The starting design was a 126-residue nanobody modelled against an NADP-dependent 3-hydroxy acid dehydrogenase from Actinomycetes.

Target sequence: MTDGWVVVTGASSGIGQAVAKRFLDNGHRVALLARRAERFAGLANDFGTDRVRTLAVDVRDRSAVESAFDALDEIGVLVNNAGLSLGLGPLDEGDPDAWRTMLDTNVAGLLTCTHAVLPRMRKAEAGHVINIGSLAAEYAFYGGNVYAATKAFVHHLSANLRADIQGSGIRVTCVAPGMVRSEFALVRFGGDQDKADALYKGINPLTPGDVADAVLWAYGTPAHVNVNYVELMSVDQPFGLALSRGTQERNTQ

Starting nanobody: QVQLQESGGGLVQAGGSLRLSCAASERFSGNIVVGWFRQGPGKEREFAAAIYWISGITYYADSVKGRFTISRDNDKNTVYLQMNSLKPDDTAVYYCAAARDRANKSPEDPSNYEYWGQGTQVTVSS

Backbone model:
């Protein structure tokens, strides 16, 4: 006895892969939506192609998303994980093209996926939309600007969507992690491995698995229980986004 | 198609104990509920206990609360009903049932269950 497909967007990321693996370990079928499919060969080999479907789709491409979702016979869970953070500096030094990319991915892409799945979940009178947020939505920090605003959009949309689907049997959860160890640290520093490694020196950040465990916990509650919001941080991260690292005292939270 | 097979029934003296098992032919996954129901002589089928597969949350009928314990073994794909302090009134055919969990459907209502076992007889002698 199994639910419908679990769709994970941004599935090539560390969090997306960890979430996919957790659902697969629990007997689900998982559709992995990402721009590149080659990073999923390991999961397909481990779990079989009847349980792992790869969809080489950019969430910014509305018609491609709609076509990919139409190919799935039943969708029980949508995990909106696709997103990116571009830029490290203040707003006045930012690149407007990067802002557009973040808006189109983190906001419009999430809306596209959610809109494509909701009518099917309404018809089934069941489903779960799980949005991967961020502490950036709730706590201001240097350089967060547009990225943080896109995550604030996600947090509020998650809460407001509850009103739109009241009585439908659909659940909505926002999981908001703090600092997560990821490959994106290397991208953030332009491929400089020493700078990427230094980001985590002296701290034990969240892992993608920690975030995936929170997702699975929220999903696993009885169907009448809606976990609205889960915020999680490393114990080494002070409340907020400041890092606790011997050389940066009393940073912004 | 999930098939459920109960075992562990039998004859027991009042005050004794039995453990019932319900093995599923397929892995339980997702938001499902597994329940135990019973039907005594001349009575309608009534709820005894239920467990939500993922969360482990349990529900009990008042008549068995404190005496019966429902549990699951995820690796064996099996649900158990430990029955202690048995009374002659506990004599019944015990059925295992499973369903997809839905927000508007009570785990205590047998009409909400999609799959049923064949039942196992429990007889408690005085």
């Amino acid at each position: 006895m199994t639910d419908g497909w679990v769709v994970v967007t941004g599935a090539s990321s560390g969090i997306g892969q960890a979430v996919a693996k957790r659902f697969l370990d629990n007997g689900h079928r998982v559709a992995l939506l990402a721009r590149r499919a080659e990073r999923f060969a390991g999961l397909a080999n481990d779990f079989g192609t009847d349980r792992v479907r790869t969809l080489a789709v950019d969430v910014r491409d509305r018609s491609a998303v709609e076509s990919a979702f139409d190919a799935l016979d039943e969708i029980g869970v949508l995990v909106n994980n696709a997103g990116l953070s571009l830029g490290l500096g203040p707003l006045d030094e930012g690149d407007p093209d990067a802002w557009r990319t973040m808006l189109d991915t983190n906001v419009a892409g999430l809306l596209t996926c959610t809109h494509a799945v909701l009518p099917r979940m309404r018809k089934a009178e069941a489903g779960h939309v799980i949005n991967i947020g961020s502490l950036a939505a709730e706590y201001a920090f240097y350089g967060g600007n547009v990225y943080a605003a896109t995550k604030a959009f996600v947090h509020h949309l998650s809460a407001n969507l509850r009103a739109d689907i009241q009585g439908s049997g659909i659940r909505v959860t926002c999981v908001a992690p703090g600092m997560v160890r990821s490959e994106f640290a290397l991208v953030r520093f332009g491929g400089d491995q020493d700078k990427a490694d230094a980001l985590y020196k002296g701290i034990n950040p969240l892992t993608p698995g920690d975030v995936a465990d929170a997702v699975l916990w929220a999903y696993g509650t009885p169907a009448h229980v809606n976990v609205n919001y889960v915020e999680l941080m490393s114990v080494d991260q002070p409340f907020g986004l400041a890092l606790s690292r011997g050389t940066q005292e009393r940073n912004t939270q | 198609q999930v098939q459920l097979q109960e075992s562990g029934g039998g004859l027991v003296q009042a005050g004794g104990s039995l453990r019932l098992s319900c093995a599923a032919s397929e892995r339980f996954s997702g938001n499902i509920v597994v329940g135990w129901f019973r039907q005594g002589p001349g009575k309608e089928r009534e709820f005894a206990a239920a467990i939500y597969w993922i969360s482990g949350i349990t529900y009990y009928a008042d008549s068995v609360k404190g005496r019966f314990t429902i549990s699951r073994d995820n690796d064996k794909n099996t649900v158990y009903l430990q029955m202690n302090s048995l009374k002659p009134d506990d004599t019944a055919v015990y059925y295992c049932a499973a369903a997809r969990d839905r927000a508007n459907k009570s785990p205590e209502d047998p009409s909400n269950y999609e799959y049923w076992g064949q039942g196992t007889q429990v007889t408690v002698s005085s």

Residues are numbered sequentially along each chain, not by an antibody scheme. All structures and changes in binding were computed, and none was checked by experiment.

The nanobody sat across the target's N-terminus and the segment from Tyr219 to His224. Its Val2, Glu26, Ser29, Ile32, Arg100 and Tyr115 surrounded the target's Met1, and Arg100 also formed a salt bridge with the target's Glu74. In CDR2, Tyr52 and Ile57 rested on the target's Pro222, and Ile54 on Tyr219 and Gly220. CDR3 reached the target's Ala126, Ala223 and His224. This design served as the first lead.

## Design 1: S29A

Ser29 in CDR1 hydrogen-bonded to the backbone of the target's Met1 and touched Gly27. With S29A in place, the target was predicted to be engaged better than by the starting design. Ala29 bonded to Met1 through its own backbone and lay against Thr2 and Gly27, while the binder's Arg27 and Phe28 gained contacts. The hydroxyl was apparently dispensable, and a methyl group may have let the loop settle closer. This design became the current lead.

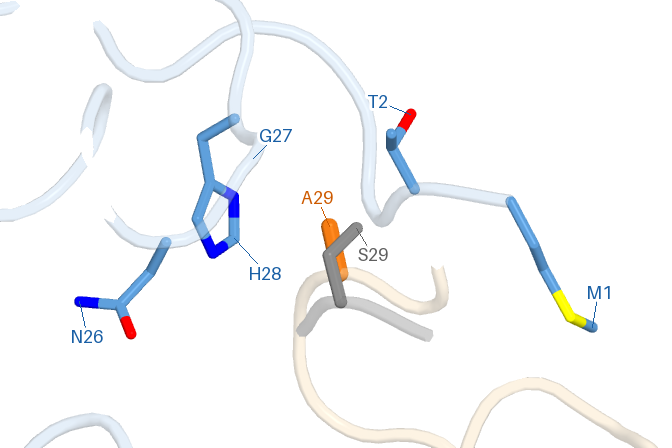
S29A near the target's Met1, Thr2 and Gly27, with the old side chain in gray, the new one in orange and target residues in blue. Dashes in these pictures mark polar contacts in a single prediction; the text counts only contacts that most of the models share.

## Design 2: N31R

Asn31 in CDR1 hydrogen-bonded to the backbone of the target's Tyr219 and, through its own backbone, to Asp3. In this binder, N31R reduced predicted binding. Arginine kept both bonds and reached the backbone of Thr221, but brought its positive charge near the target's Arg171. The binder's Glu26 and Arg27 also lost hydrogen bonds to the target's Met1 and Asp25. These costs may have outweighed the gain, and Asn31 stayed.

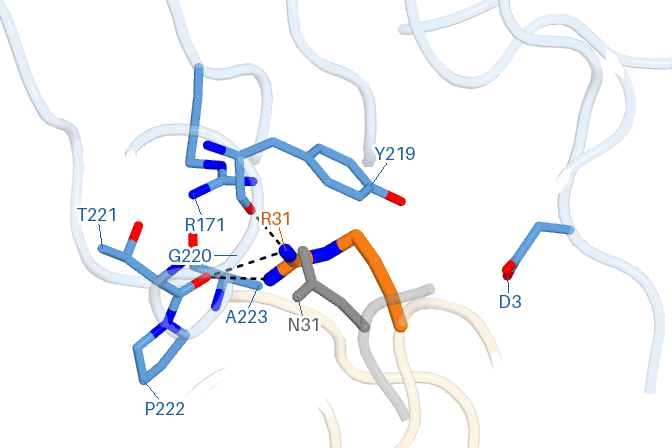
N31R with the target's Asp3, Arg171, Tyr219 and Thr221.

## Design 3: G30L

The backbone of Gly30 in CDR1 hydrogen-bonded to the target's His28. If tested, G30L should come out far behind the current lead. The model could not place this variant reliably on the target. Glycine needs little room and adopts backbone angles that other residues resist, so leucine may have crowded or distorted the loop.

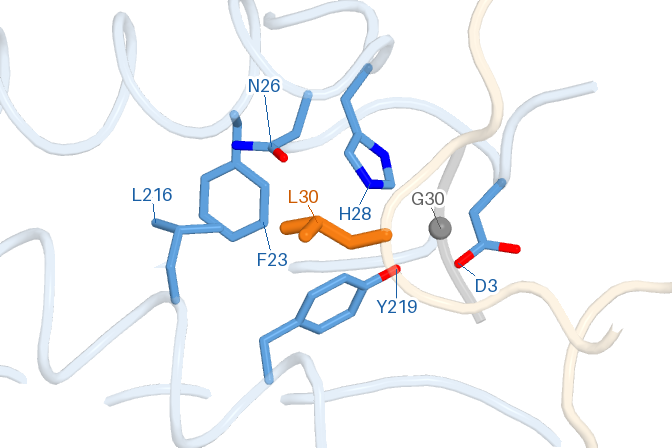
G30L near the target's Asp3, Asn26, His28 and Tyr219.

## Design 4: I57L

Ile57 in CDR2 rested on the target's Pro222. For the I57L variant, predicted binding persisted essentially unchanged. Leucine only grazed the proline, suggesting that the exact fit of this aliphatic side chain mattered little. The substitution was not kept.

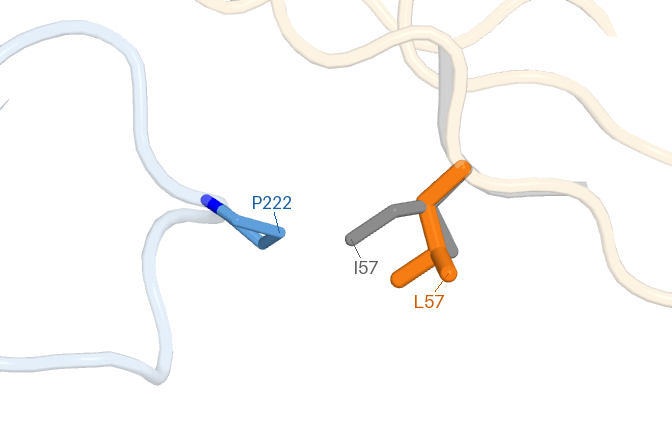
I57L beside the target's Pro222.

## Design 5: A98P and D101E

Both substitutions lay in CDR3, where Ala98 brushed the target's Met1 and Asp101 lay against Ala223, hydrogen-bonding to its backbone. One would expect the A98P/D101E variant to bind far more weakly than the current lead. No dependable binding arrangement emerged. Proline could have strained the base of the loop, or the longer glutamate could have misplaced its carboxylate, but the two effects could not be separated.

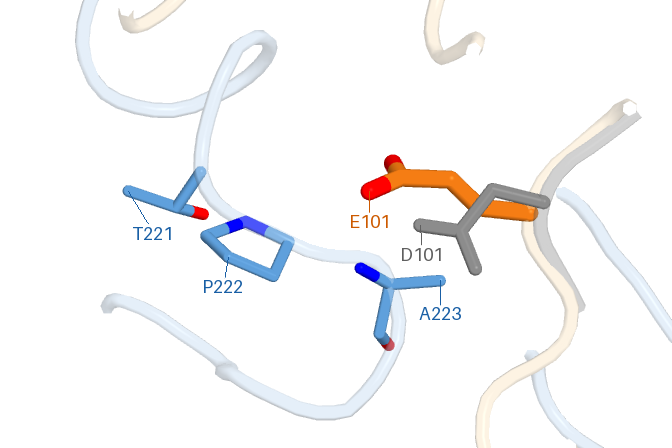
D101E beside the target's Thr221, Pro222 and Ala223.

## Design 6: I54S

Ile54 in CDR2 contacted the target's Tyr219 and Gly220. According to the structural model, I54S left binding about the same. Serine retained only the Gly220 contact, and the binder's Arg27 and Ala103 lost contacts with the target's Asn26 and Ala223, respectively. Hydrophobic bulk here seemed to contribute little, though with no gain to be had, Ile54 remained.

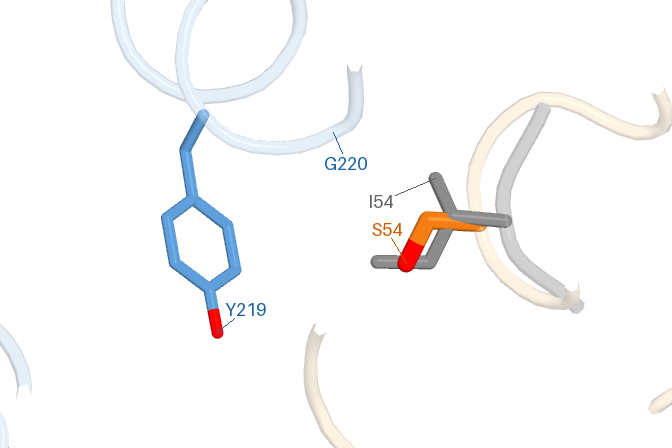
I54S beside the target's Tyr219 and Gly220.

## Design 7: A29P

Ala29 shared a backbone hydrogen bond with the target's Met1 and touched Thr2 and Gly27. With A29P in place, the target was predicted to be engaged less well than by the current lead. Proline lay against Met1 and Asp3, but the hydrogen bond disappeared, as did those from the binder's Glu26 and Arg27 to Met1. Its rigid ring and lack of an amide hydrogen probably rearranged the loop in a way that new contacts elsewhere did not offset.

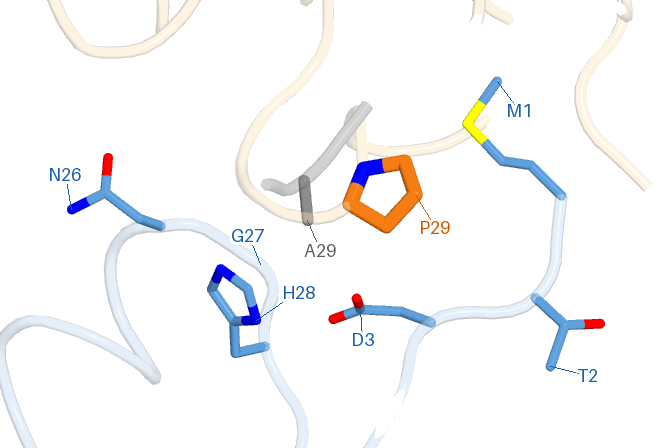
A29P near the target's Met1, Thr2, Asp3 and Gly27.

## Design 8: R102L and N104P

In CDR3, Arg102 formed a salt bridge with the target's Asp3 and touched Ala126, while Asn104 hydrogen-bonded to Glu125. In this binder, R102L with N104P sharply reduced predicted binding. The variant found no convincing position on the target. The pair removed two polar partners of acidic residues and constrained the loop's backbone, and either substitution could have been responsible.

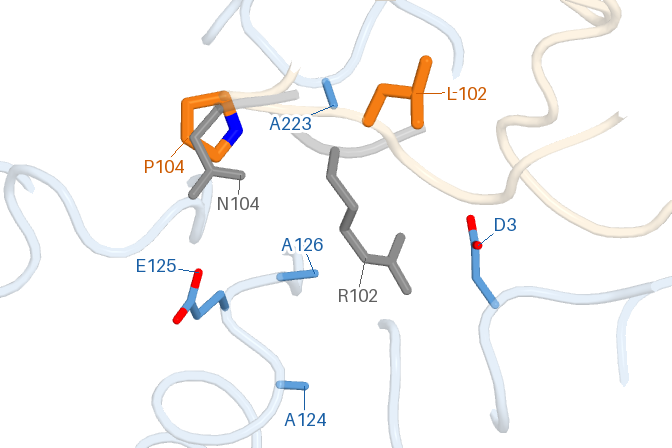
R102L and N104P, laid onto the lead's pose, near the target's Asp3, Glu125 and Ala126.

## Design 9: A98R and A99I

Ala98 and Ala99, at the start of CDR3, each made only a glancing contact with the target's Met1. If tested, A98R with A99I should fall behind the current lead. Neither new side chain held a consistent contact with the target. The binder's Arg100 gained a salt bridge with the target's Asp3, but Arg27 lost its interactions with Met1, Asp25 and Asn26. The added bulk may have displaced the neighbouring CDR1.

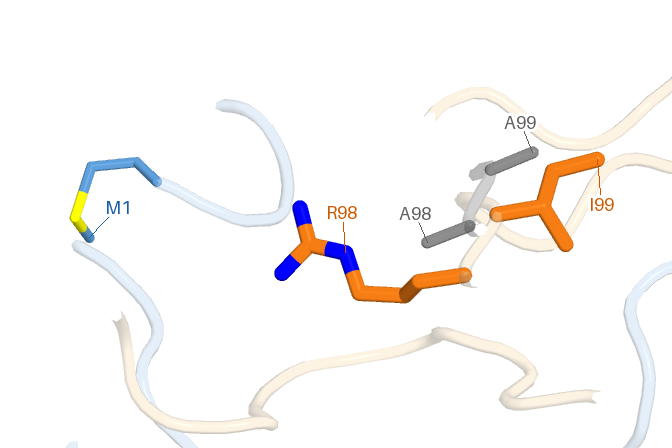
A98R and A99I near the target's Met1.

## Design 10: I32S

Ile32 in CDR1 lay against the target's Met1. For the I32S variant, binding probably deteriorated severely, as the model returned no trustworthy complex. A small polar serine would offer little to methionine's nonpolar side chain, and might also support the loop less well.

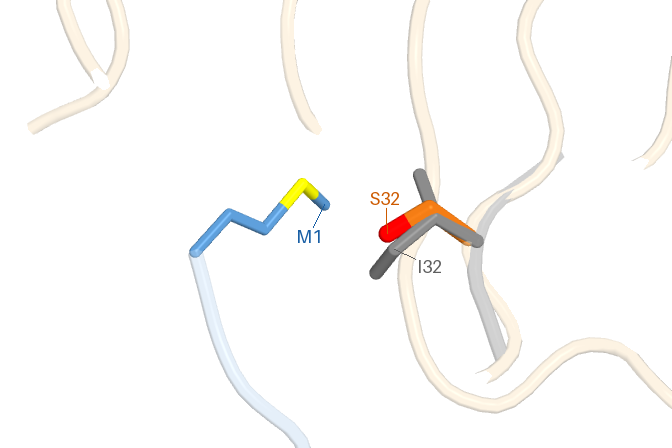
I32S, laid onto the lead's pose, near the target's Met1.

## Design 11: D101Y

This design changed only Asp101, the CDR3 residue that touched the target's Ala223 and bonded to its backbone. One would expect the D101Y variant to bind much more weakly than the current lead. Its placement on the target was uncertain. A large aromatic ring was probably a poor replacement for a compact carboxylate held close to the target's main chain.

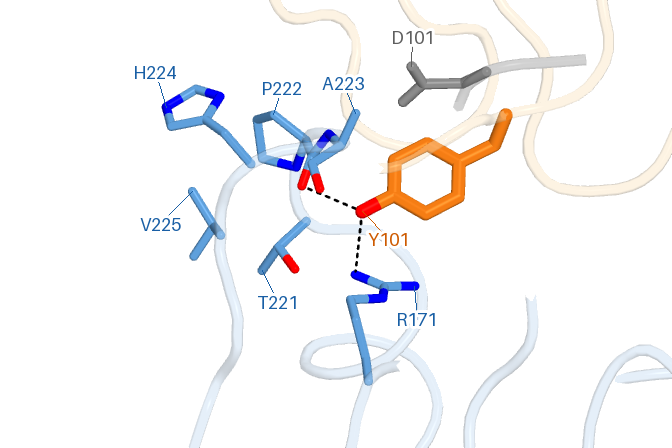
D101Y near the target's Arg171 and Thr221 to Val225.

## Design 12: I32R

Here arginine replaced Ile32, the nonpolar neighbour of the target's Met1. According to the structural model, I32R greatly decreased binding, and no reliable pose was obtained. Since both a small polar residue and a long charged one had fared badly, the position seemed to need isoleucine's hydrophobicity and shape.

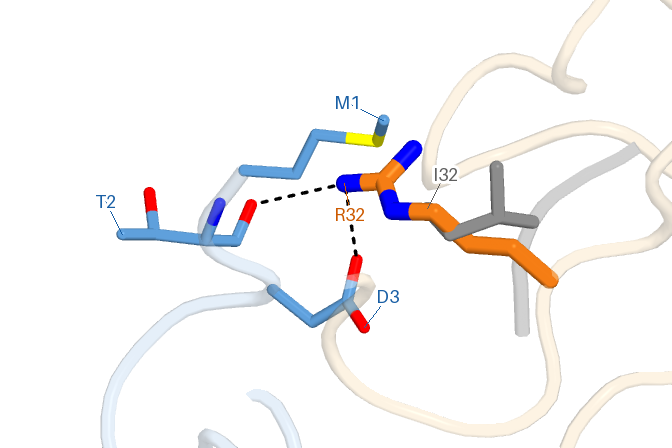
I32R near the target's Met1, Thr2 and Asp3.

## Design 13: S55L and I57W

In CDR2, Ser55 only skimmed the target's Gly220 and Pro222, and Ile57 rested on Pro222. With S55L and I57W in place, the target was predicted to be engaged better than by the current lead. Leu55 fitted against Trp217, Gly220 and Thr221, while Trp57 covered Thr221 and Pro222. The larger nonpolar surface probably outweighed the contacts that the binder's Arg27 lost with the target's Met1 and Asn26. This design alone could not divide the credit, and both substitutions joined S29A in the new lead.

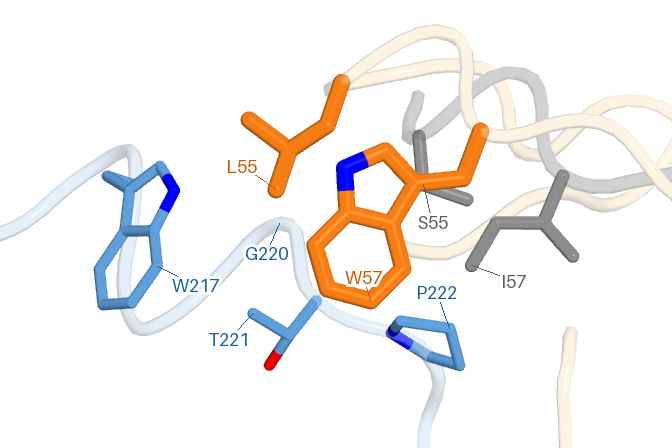
S55L and I57W with the target's Trp217, Gly220, Thr221 and Pro222.

## Design 14: N31R

N31R was now applied to the lead carrying Leu55 and Trp57, in which Asn31 hydrogen-bonded to the target's Asp3 and Tyr219. In this binder, the substitution boosted predicted binding. Arg31 lay against both residues and again bonded to the backbones of Tyr219 and Thr221, despite the nearby Arg171. The binder's Gly30 exchanged its bond to the target's His28 for one to Asn26, while Val2 and Arg27 each lost an interaction.

Arginine's own contacts closely resembled those in design 2, so they did not explain the reversal. Possibly the remodelled CDR2 steadied the surface that it reached. This design became the current lead.

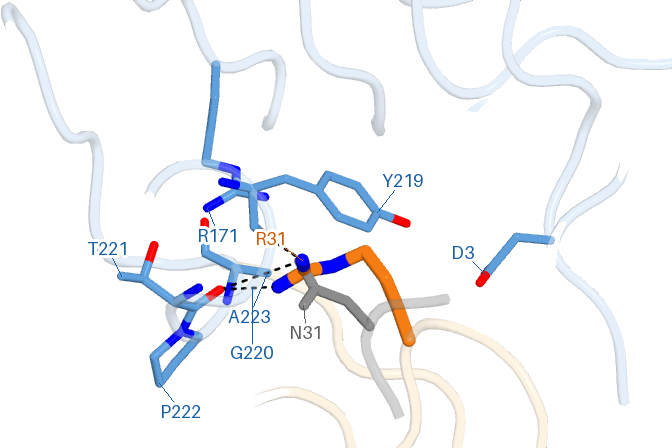
N31R with the target's Asp3, Arg171, Tyr219 and Thr221.

## Design 15: L55S

L55S restored serine where Leu55 contacted the target's Trp217, Gly220 and Thr221. If tested, this variant should come out behind the current lead. Serine lost Trp217 and made only faint contact with Gly220, Thr221 and Pro222. Because Trp57 was unchanged, the comparison showed a contribution from Leu55 itself, probably through burial of nonpolar surface. Leucine was retained.

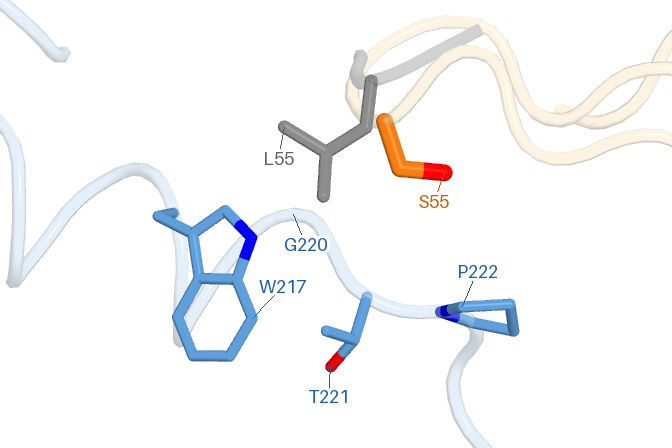
L55S beside the target's Trp217, Gly220, Thr221 and Pro222.

## Design 16: G30L and D101F

Gly30 now shared a backbone hydrogen bond with the target's Asn26, and Asp101 touched Pro222 and Ala223 while bonding to the latter's backbone. For the G30L/D101F variant, binding probably deteriorated drastically, and the model settled on no credible complex. Leucine at position 30 and an aromatic residue at position 101 had each been damaging alone, so either could have sufficed.

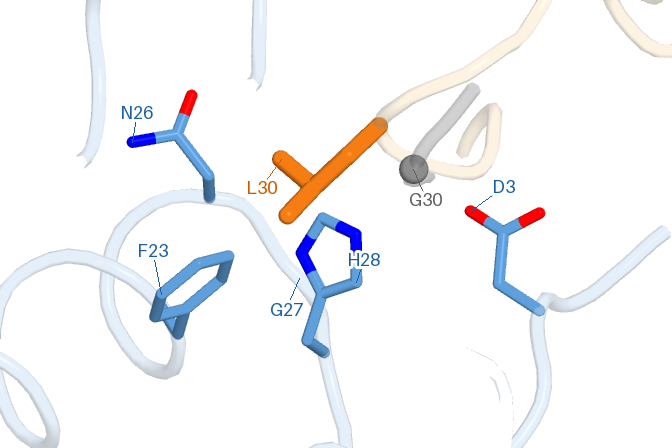
G30L, laid onto the lead's pose, near the target's Asp3, Asn26, Gly27 and His28.

## Design 17: D101S

Serine replaced Asp101 at its contact with the target's Pro222 and Ala223. One would expect the D101S variant to bind far more weakly than the current lead. Ser101 still hydrogen-bonded to the Ala223 backbone but no longer fitted against either residue. The binder's Arg31 lost its bonds to the target's Tyr219 and Thr221 and came into contact with Arg171. A hydrogen bond alone thus seemed insufficient, and aspartate's size and charge may also have helped to position Arg31.

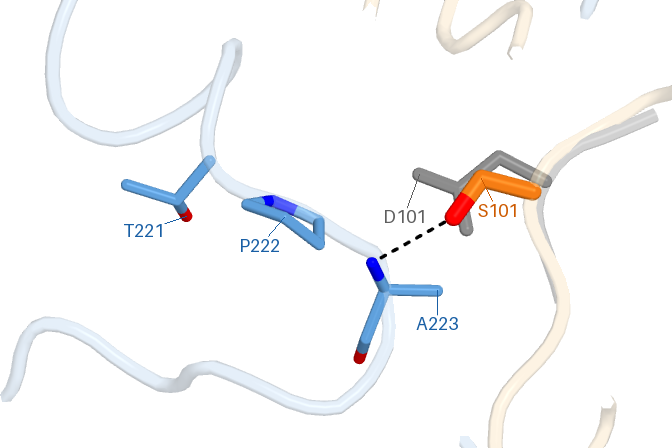
D101S beside the target's Thr221, Pro222 and Ala223.

## The final design and what the target favored

The best design overall was design 14, which carried S29A, N31R, S55L and I57W. Its interface was modelled with confidence, and it was predicted to bind far better than the starting nanobody.

Final sequence: QVQLQESGGGLVQAGGSLRLSCAASERFAGRIVVGWFRQGPGKEREFAAAIYWILGWTYYADSVKGRFTISRDNDKNTVYLQMNSLKPDDTAVYYCAAARDRANKSPEDPSNYEYWGQGTQVTVSS

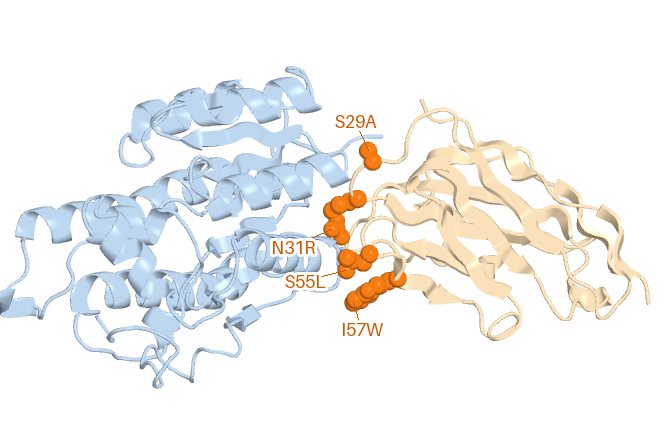
The final complex, with the target in pale blue, the binder in pale orange and the side chains that differ from the start as orange spheres.

The predictions favored a binder that held the target's N-terminus and its Trp217 to Ala223 segment together. At the N-terminus, this meant a small alanine at binder position 29, glycine at 30 and hydrophobic Ile32 against the target's Met1. The binder's Arg100 and Tyr115 also contacted Met1, and Arg100 paired with the target's Glu74, although neither position was varied.

Along the second segment, the predictions favored aspartate at binder position 101, against the target's Ala223, and leucine at 55, reaching Trp217. Trp57 covered the target's Pro222, but its separate benefit was not established, and position 54 tolerated serine. Arginine at 31 linked the target's Asp3 to Tyr219 and Thr221, yet was favored only once Leu55 and Trp57 were present.

The models argued against proline at binder position 29, bulk at 30, polar or charged residues at 32, and every replacement tried for Asp101. They also disfavored enlarging Ala98 and Ala99 together, and replacing polar Arg102 and Asn104 with leucine and proline.